# Mutating a nanobody against a bacterial sulfurtransferase

Let's begin with a tryptophan. Its broad, two-ringed side chain sits on a helix of our target, a sulfurtransferase from a gammaproteobacterium, among a mixture of oily and charged neighbors. Facing this protein is our binder, a nanobody of 124 residues.

Here is the target: MLNHDKGLELNSKGYLINFAAWNKDFALQMAKEHSLELTECHWLIINFLRDYYLEFGIAPDAREIIKKLGKTIVSDMPCSKKRLESLFSNGGCKLACKIAGLPDCHCRGV

And here is the starting nanobody: QVQLVESGGGLVQAGGSLKVSCAASGRSISAYLMAWFRQAPGKEREFVSGIGLFRSPEYADSVKGRFTISRDNTKNTVSLQMDSLKPEDTAVYYCAARIAGGGGLDRPEDFDYWGQGTQVTVSS

The two are predicted to dock like this:
């Protein structure tokens, strides 16, 4: 259960209202509620999303995630490009945004 | 696991320049958030500079305009060019990496991987 006293309120669509209140425990709890164990590869995606949102003020779509993060994946990373593409399948872009604590998601047209 | 090893420290005169480097092994750091921290004797570890994926580099106010952080993904390194050095810059400089976190890059407790440090000594 997310604690309201810590500023971890979700909107009606399940997104974190206060981006700055996010922490690792929030991400772990959101993942657990979706039966997802966060691996190092998941954390790289979460880092990407949060850094992207801080810079551009907008959530990336799945194509942008795969394009930009996929270009930084090399053979000795904890992720492969194939692994990256599969980790958030079946609505994975929206789930990634929720776990990363973005206030919305623009996962359309992917 | 990523392993971080700093190098390039040494003794330099005040007003001089020095470049410290952080070599990563075990994994590529191209998707990691990276930072330099420093610790002088008897003081707490303090933020020096950080570099993310997209954001402009961040600097502590005390080093702005003198220090430049850069990342070289082909060499798997992060570097800190230190110009116009002052005796108060004397410290052990630590490279750090993190997989996750929120907010800025300036909190040591948010970083998962740390190097052993390299000594920088600035003589007056």
């Amino acid at each position: 259960m997310l604690n309201h006293d810590k500023g971890l309120e979700l909107n009606s669509k399940g997104y974190l209202i206060n981006f700055a209140a996010w922490n690792k425990d929030f991400a772990l709890q959101m993942a657990k509620e979706h039966s997802l164990e966060l691996t190092e590869c998941h954390w790289l995606i979460i880092n990407f999303l949060r850094d992207y949102y801080l810079e551009f003020g907008i959530a990336p779509d799945a194509r942008e995630i795969i394009k930009k993060l996929g270009k930084t994946i090399v053979s000795d990373m904890p992720c492969s490009k194939k692994r990256l593409e599969s980790l958030f399948s079946n609505g994975g872009c929206k789930l990634a945004c929720k776990i990363a604590g973005l206030p919305d998601c623009h996962c359309r047209g992917v | 696991q990523v392993q971080l090893v700093e190098s390039g420290g040494g003794l330099v005169q005040a007003g001089g320049s020095l470049k410290v480097s952080c070599a990563a092994s075990g994994r590529s750091i191209s998707a990691y958030l990276m930072a330099w921290f420093r610790q002088a004797p008897g003081k707490e570890r303090e933020f020096v500079s950080g570099i993310g994926l997209f954001r402009s580099p961040e600097y502590a106010d005390s080093v702005k305009g003198r220090f430049t952080i850069s990342r070289d993904n082909t060499k798997n390194t992060v570097s800190l060019q230190m110009d116009s050095l002052k005796p108060e810059d004397t410290a052990v400089y630590y490279c750090a990496a993190r997989i996750a976190g929120g907010g800025g890059l300036d909190r040591p407790e948010d970083f998962d991987y740390w190097g052993q440090g390299t000594q920088v000594t600035v003589s007056s």

Every structure and binding effect you will meet is predicted, and none is measured. Numbering runs sequentially along each chain, with no antibody scheme. Each variant is built on the best design so far and compared with it. At first that is the starting nanobody, which the model cannot place on the target with confidence.

## Leucine 53 to glutamate, isoleucine 99 to leucine

Carrying these two mutations, the binder is predicted to bind much like the start. Glu53, in the CDR2 loop, rests against the target's Thr72, and Leu99, in CDR3, against the target's Trp43. We now have contacts to look at, but they bring no advantage, so we keep the start.

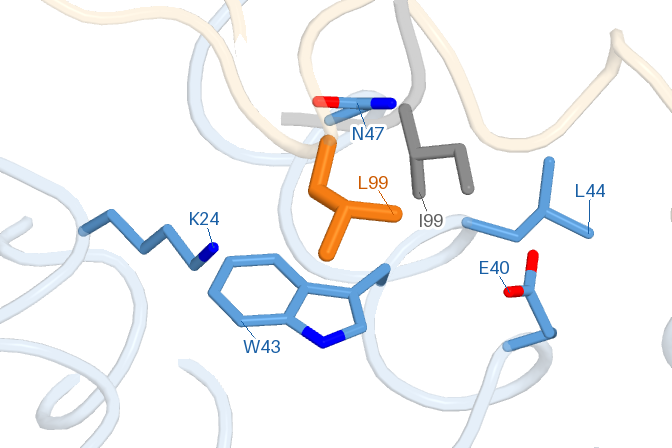
Isoleucine 99 to leucine near the target's Glu40, Trp43, Leu44 and Asn47, with the old side chain gray, the new one orange and target residues blue. Each close-up shows one of several predicted models, with close polar atoms joined by dashes; the discussion ignores those that don't recur across predictions.

## Arginine 55 to phenylalanine

This mutation seems to hurt predicted binding. It trades a positive charge in CDR2 for an oily ring. Neither version has a reliable placement, so contacts cannot tell us why, and the arginine stays.

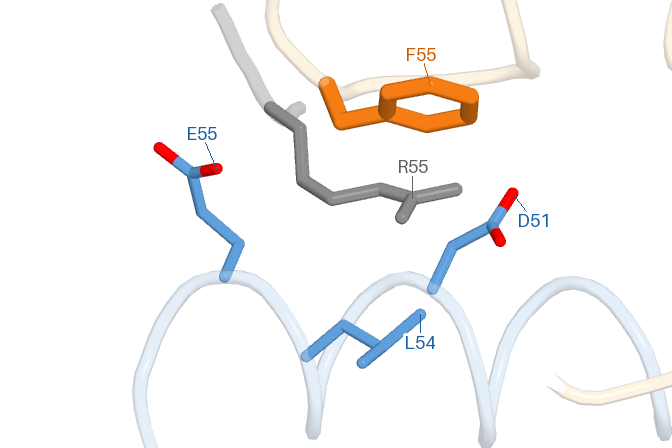
Arginine 55 to phenylalanine, with the target's Asp51, Leu54 and Glu55.

## Isoleucine 99 to phenylalanine, glycine 102 to threonine

The short version for this CDR3 pair: likely no change in predicted binding. Phe99 lies against the target's Trp43 and makes a backbone hydrogen bond to its Asn47, while Thr102 meets its Trp22. Ring against ring is attractive chemistry, yet the pair earns nothing and is set aside.

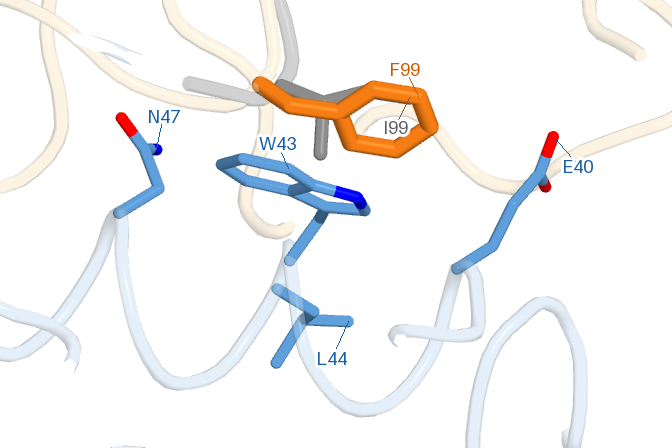
Isoleucine 99 to phenylalanine, with the target's Glu40, Trp43, Leu44 and Asn47.

## Leucine 53 to isoleucine

Applied to this binder, the mutation yields a predicted equivalent of the start. It only moves a branch within an oily CDR2 side chain, and the placement remains uncertain. We keep leucine.

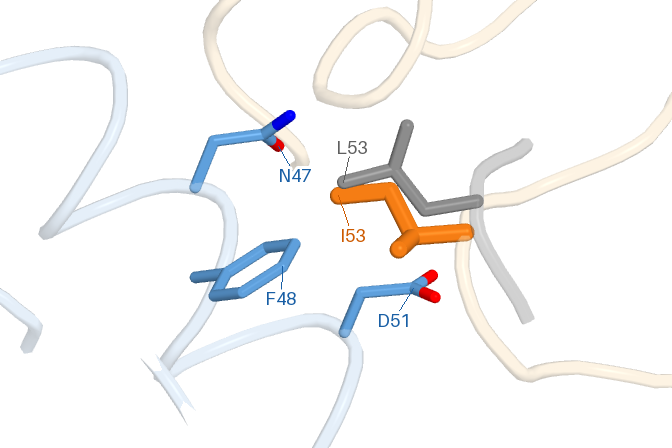
Leucine 53 to isoleucine, with the target's Asn47, Phe48 and Asp51.

## Tyrosine 113 to phenylalanine

Carrying phenylalanine here, the binder is expected to bind as before. This CDR3 ring loses its hydroxyl, but with neither version convincingly docked, we learn little about what that group can do. Tyrosine stays.

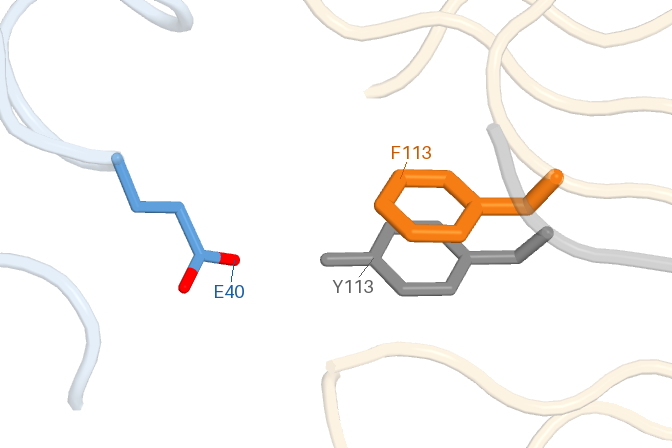
Tyrosine 113 to phenylalanine, with the target's Glu40.

## Alanine 31 to leucine

This mutation seems to help predicted binding enormously. The nanobody now settles into a definite position, with Leu31, in CDR1, nestled among the target's Leu44, Phe48, Leu69 and Met77.

All four are hydrophobic. Alanine offers such a patch only a methyl group, whereas leucine can reach in and shield it from water, which plausibly anchors the binder. As a single mutation, it gets the credit, and this variant becomes the best design so far.

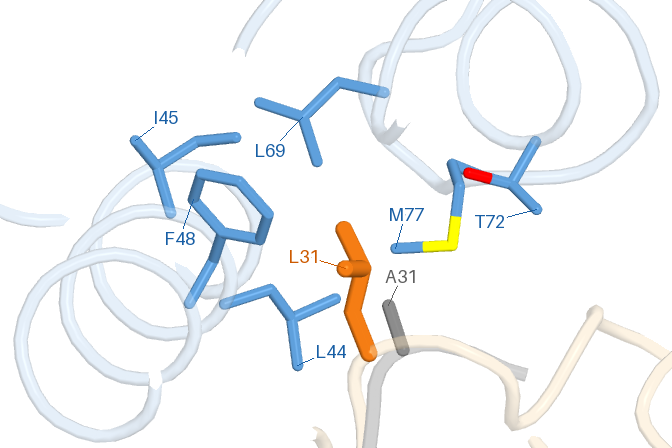
Alanine 31 to leucine, with the target's Leu44, Phe48, Leu69 and Met77.

## Glycine 101 to leucine

The short version: likely weaker binding in the model. In CDR3, Gly101 only grazes the target's Trp22 and Asn47. Leucine leans on the target's Trp22 and Arg50 and makes a backbone hydrogen bond to Asn47, but elsewhere the binder's Phe54 loses the target's Lys68. Perhaps the added bulk shifts the whole binder. We keep glycine.

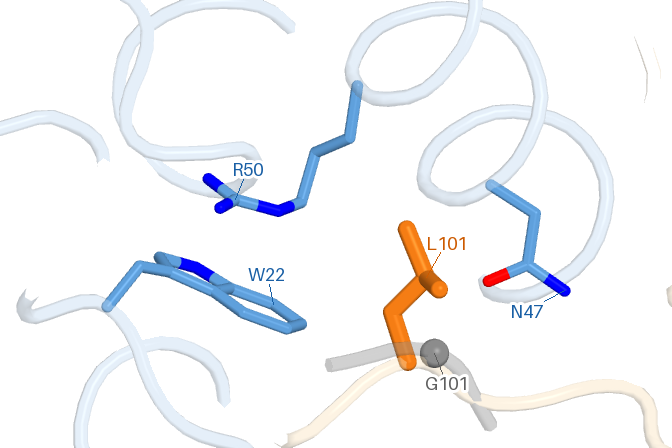
Glycine 101 to leucine, with the target's Trp22, Asn47 and Arg50.

## Leucine 53 to methionine, glycine 101 to leucine

Together, these yield a looser predicted binder. Met53 preserves leucine's contacts with the target's Phe48 and Asp51, backbone hydrogen bond included, and adds Asn47. Leu101 now meets the target's Lys24, and the binder's Phe54 again loses Lys68. Since Leu101 is unfavorable by itself, we cannot blame methionine. Neither is kept.

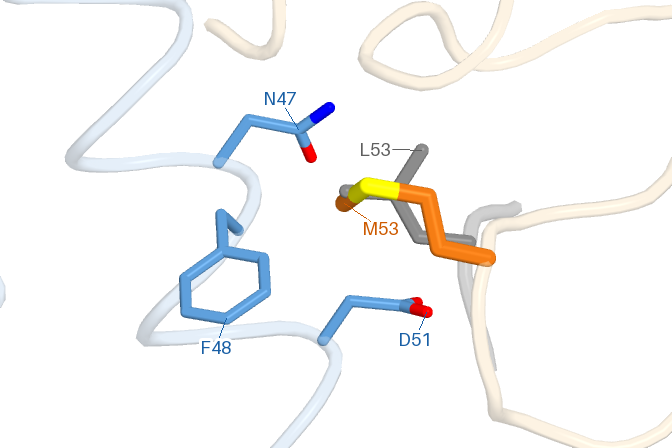
Leucine 53 to methionine, with the target's Asn47, Phe48 and Asp51.

## Serine 28 to leucine, leucine 31 to isoleucine

Carrying these CDR1 mutations, the binder is predicted to bind far worse than the best design so far, and its placement becomes uncertain. Ser28 only brushes the target's Asp76 and Met77, while Leu31 occupies the hydrophobic patch. Isoleucine, branching nearer the backbone, may fit that patch poorly, or Leu28 may crowd its edge. We cannot separate the two, and drop both.

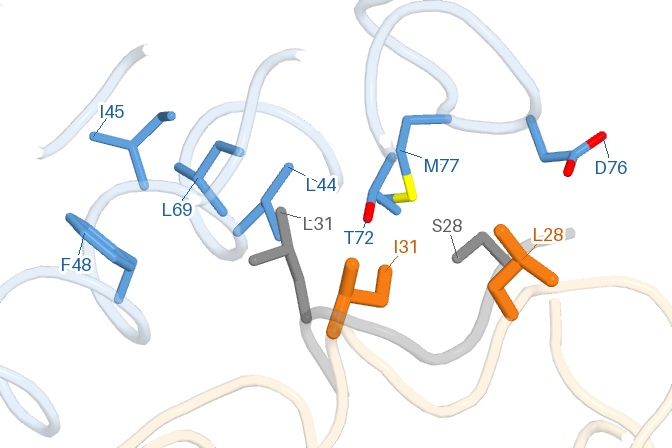
Leucine 31 to isoleucine and serine 28 to leucine, with the target's Leu44, Phe48, Leu69, Asp76 and Met77.

## Tyrosine 32 to arginine, phenylalanine 54 to threonine

This pair seems to hurt predicted binding badly, leaving no trustworthy docking. Consider what it removes. Tyr32, in CDR1, hydrogen-bonds to the target's Glu40 and lies against its Leu44. Phe54, in CDR2, spreads across the target's Phe48, Asp51, Tyr52, Glu55, Phe56 and Lys68. A small threonine probably cannot cover that surface, though either mutation could be responsible. Both rings stay.

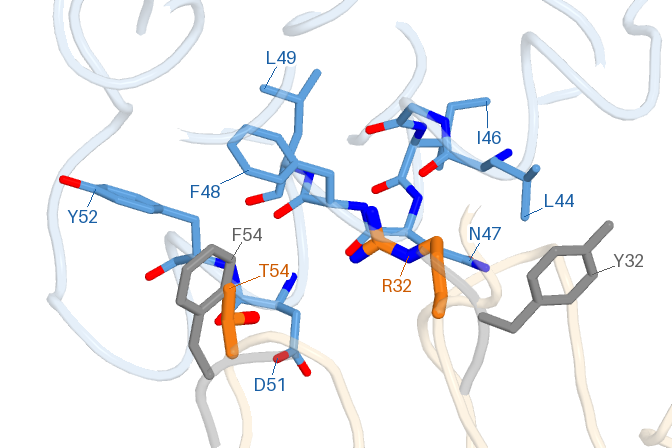
Phenylalanine 54 to threonine and tyrosine 32 to arginine, laid onto the earlier design's pose, with the target's Leu44, Phe48, Asp51 and Tyr52.

## Glycine 52 to tyrosine, serine 56 to proline

The short version for this CDR2 pair: likely much better binding, by prediction. Where glycine scarcely reaches the target's Asp51, the new tyrosine presses against it. Pro56, like serine, only skims the target's Glu55, but the binder's Arg55 now lies against that glutamate. Meanwhile, the binder's Leu31 gives up Phe48 and its Leu33 gives up Asn47.

Tyrosine adds surface and proline restricts the backbone, so the pair may hold the loop in a shape that suits the target's helix. The credit is shared, and this is now the best design so far.

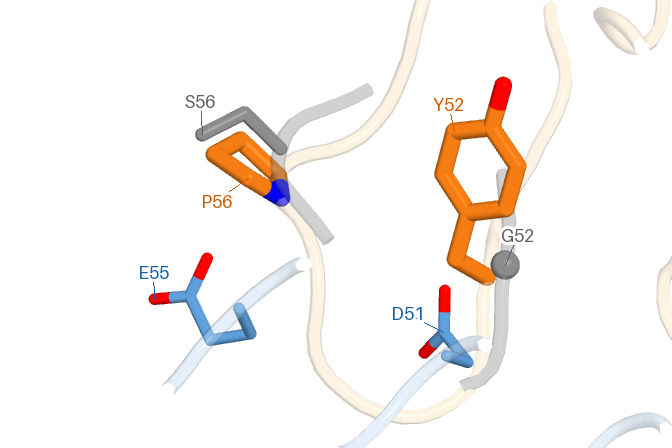
Glycine 52 to tyrosine and serine 56 to proline, with the target's Asp51 and Glu55.

## Alanine 100 to arginine, glycine 101 to leucine

These CDR3 mutations yield a binder predicted to match the best design so far. Ala100 sits against the target's Lys24 and Trp43, whereas arginine only grazes Lys24. Leu101 contacts the target's Trp22 and Asn47, but the backbone hydrogen bonds to Asn47 from binder positions 99 and 101 disappear. Gains and losses may cancel, and we keep neither.

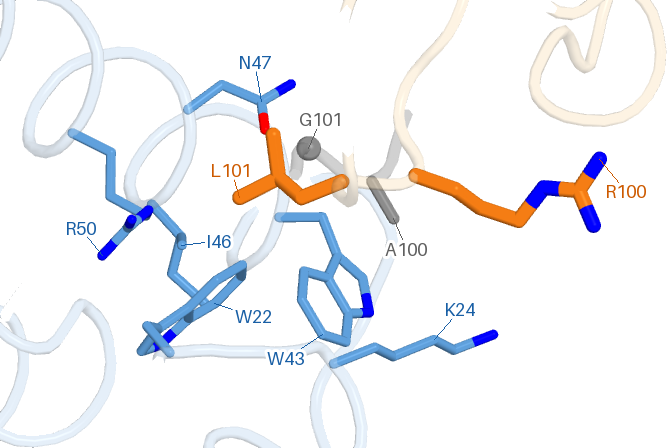
Glycine 101 to leucine and alanine 100 to arginine, with the target's Trp22, Lys24, Trp43 and Asn47.

## Tyrosine 52 to aspartate, leucine 53 to phenylalanine

Carrying these CDR2 mutations, the binder is expected to bind far worse, and can no longer be placed reliably. Both original residues touch the target's Asp51, and Leu53 also touches its Phe48. An aspartate would put one negative charge beside another, and phenylalanine may be too bulky for leucine's place. Either could explain the result, and both are discarded.

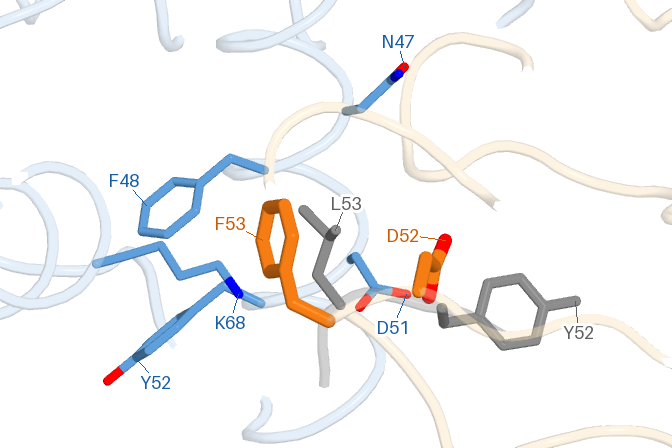
Leucine 53 to phenylalanine and tyrosine 52 to aspartate, laid onto the earlier design's pose, with the target's Phe48, Asp51 and Tyr52.

## Arginine 27 to glutamine, phenylalanine 54 to tyrosine

This pair seems not to matter for predicted binding. In CDR1, Arg27's salt bridge to the target's Glu40 gives way to a glutamine contact with its Cys79. Tyr54 reproduces phenylalanine's contacts. That suggests the ring is what counts there, and that this salt bridge is dispensable. The design stays as it is.

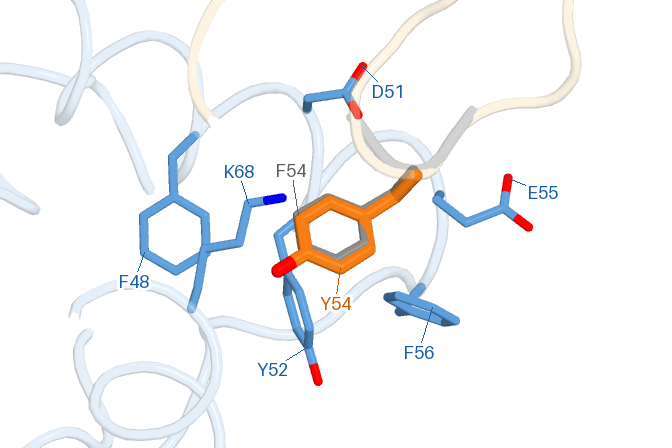
Phenylalanine 54 to tyrosine, with the target's Phe48, Asp51, Tyr52, Glu55 and Phe56.

## Arginine 27 to asparagine, arginine 55 to asparagine

The short version: likely worse binding in the model. Asn27 trades the Glu40 salt bridge for contact with the target's Pro78. Asn55 still hydrogen-bonds to the target's Asp51 and touches its Leu54 and Glu55, but cannot make arginine's salt bridge to Asp51. New contacts from the binder's Ser28 and Leu31 do not compensate.

Since the previous variant tolerates losing Arg27, suspicion falls on the lost charge at 55, though that is an inference. Both arginines stay.

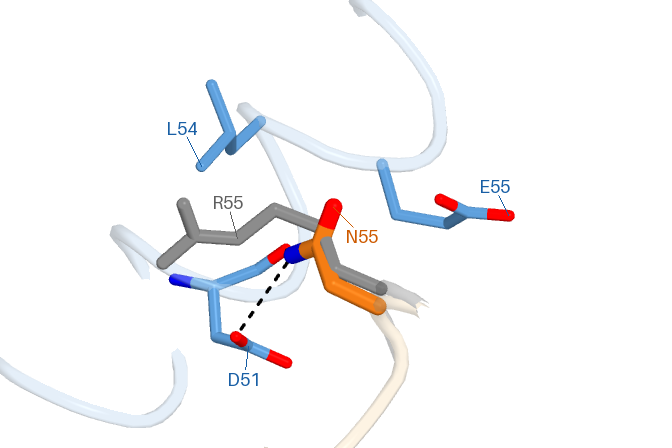
Arginine 55 to asparagine, with the target's Asp51, Leu54 and Glu55.

## Leucine 31 to alanine, alanine 100 to leucine

Applied together, these yield a far looser predicted binder. Ala31 still touches the target's Leu44 but loses Leu69, while Leu100 keeps alanine's partners, Lys24 and Trp43. The damage spreads: the binder's Tyr52 and Arg55 lose their close fit against Asp51, and its Tyr113 loses a hydrogen bond to Glu40. Given what Leu31 achieves alone, its removal is the likelier cause. Neither mutation is kept.

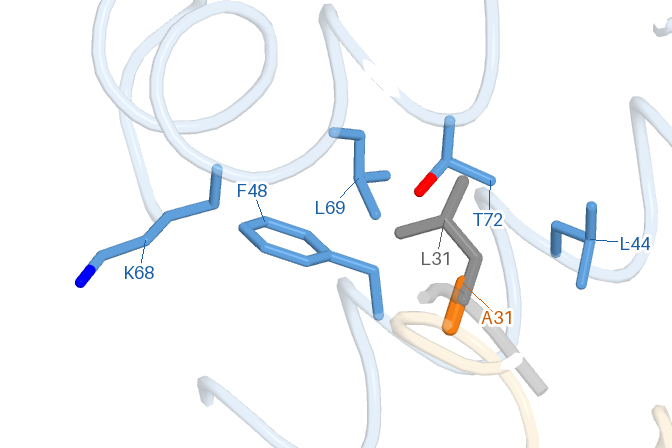
Leucine 31 to alanine, with the target's Leu44, Phe48, Lys68 and Leu69.

## Arginine 98 to leucine, alanine 100 to arginine

Carrying this CDR3 pair, the binder is predicted to bind better than the best design so far. Position 98 only brushes the target's Asn47, before and after. Arg100 gives up alanine's contact with Lys24, but lies along the target's Trp43 and hydrogen-bonds to the backbone of its Leu38.

Around them, the binder's Leu33 regains Asn47, its Ile99 moves from Trp43 to Leu44, its Leu31 leaves Leu44, and its Tyr32 loses the hydrogen bond to Glu40. Arg100 brings no gain alongside Leu101, so its value may depend on its neighbors, or Leu98 may be doing the work. We keep both.

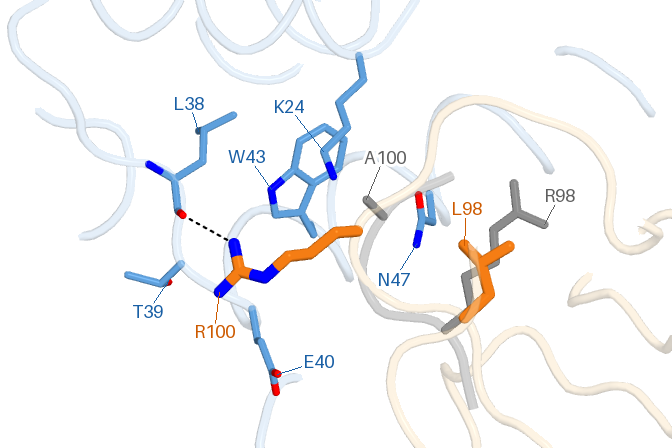
Alanine 100 to arginine and arginine 98 to leucine, with the target's Lys24, Leu38, Trp43 and Asn47.

## What this target wants

That last variant is the best overall, with a confidently modelled interface and far better predicted binding than the start. It carries alanine 31 to leucine, glycine 52 to tyrosine, serine 56 to proline, arginine 98 to leucine and alanine 100 to arginine.

Here is its sequence: QVQLVESGGGLVQAGGSLKVSCAASGRSISLYLMAWFRQAPGKEREFVSGIYLFRPPEYADSVKGRFTISRDNTKNTVSLQMDSLKPEDTAVYYCAALIRGGGGLDRPEDFDYWGQGTQVTVSS

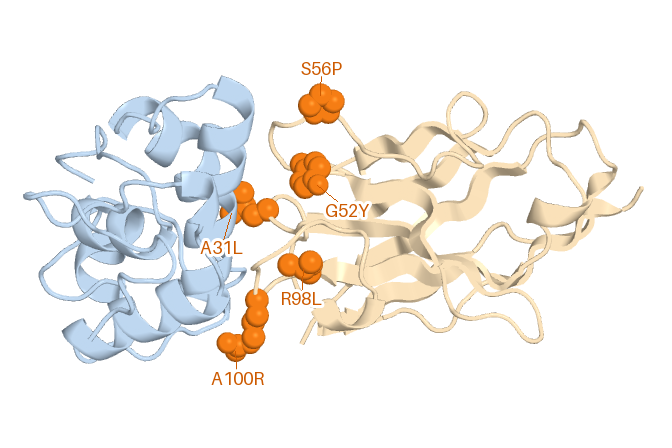
The whole final complex, with the target pale blue, the binder pale orange and the side chains that differ from the start as orange spheres.

So what do the predictions favor? In CDR1, they favor leucine at 31, our clearest single gain, which ends up against the target's Lys68 and Leu69. Beside it, the binder's Tyr32 covers the target's Leu44.

In CDR2, they favor a loop gathered around the target's Asp51, with backbone hydrogen bonds from binder positions 53, 54 and 55. That loop has tyrosine at 52, paired with proline at 56, and leucine at 53 against the target's Phe48. It has an aromatic ring at 54 for the target's Phe48, Tyr52 and Phe56, and arginine at 55 for the salt bridge.

In CDR3, they favor leucine at 98 together with arginine at 100, which lies along Trp43, the tryptophan we began with. The binder's Ile99 meets the target's Leu44 and Asn47, and its Tyr113 hydrogen-bonds to Glu40.

The predictions discourage leucine at 101, which is never part of an improvement. With less certainty, because the mutations come in pairs, they discourage shrinking or rebranching Leu31, removing the rings at 32 and 54, putting an acid at 52 or a ring at 53, and neutralizing Arg55.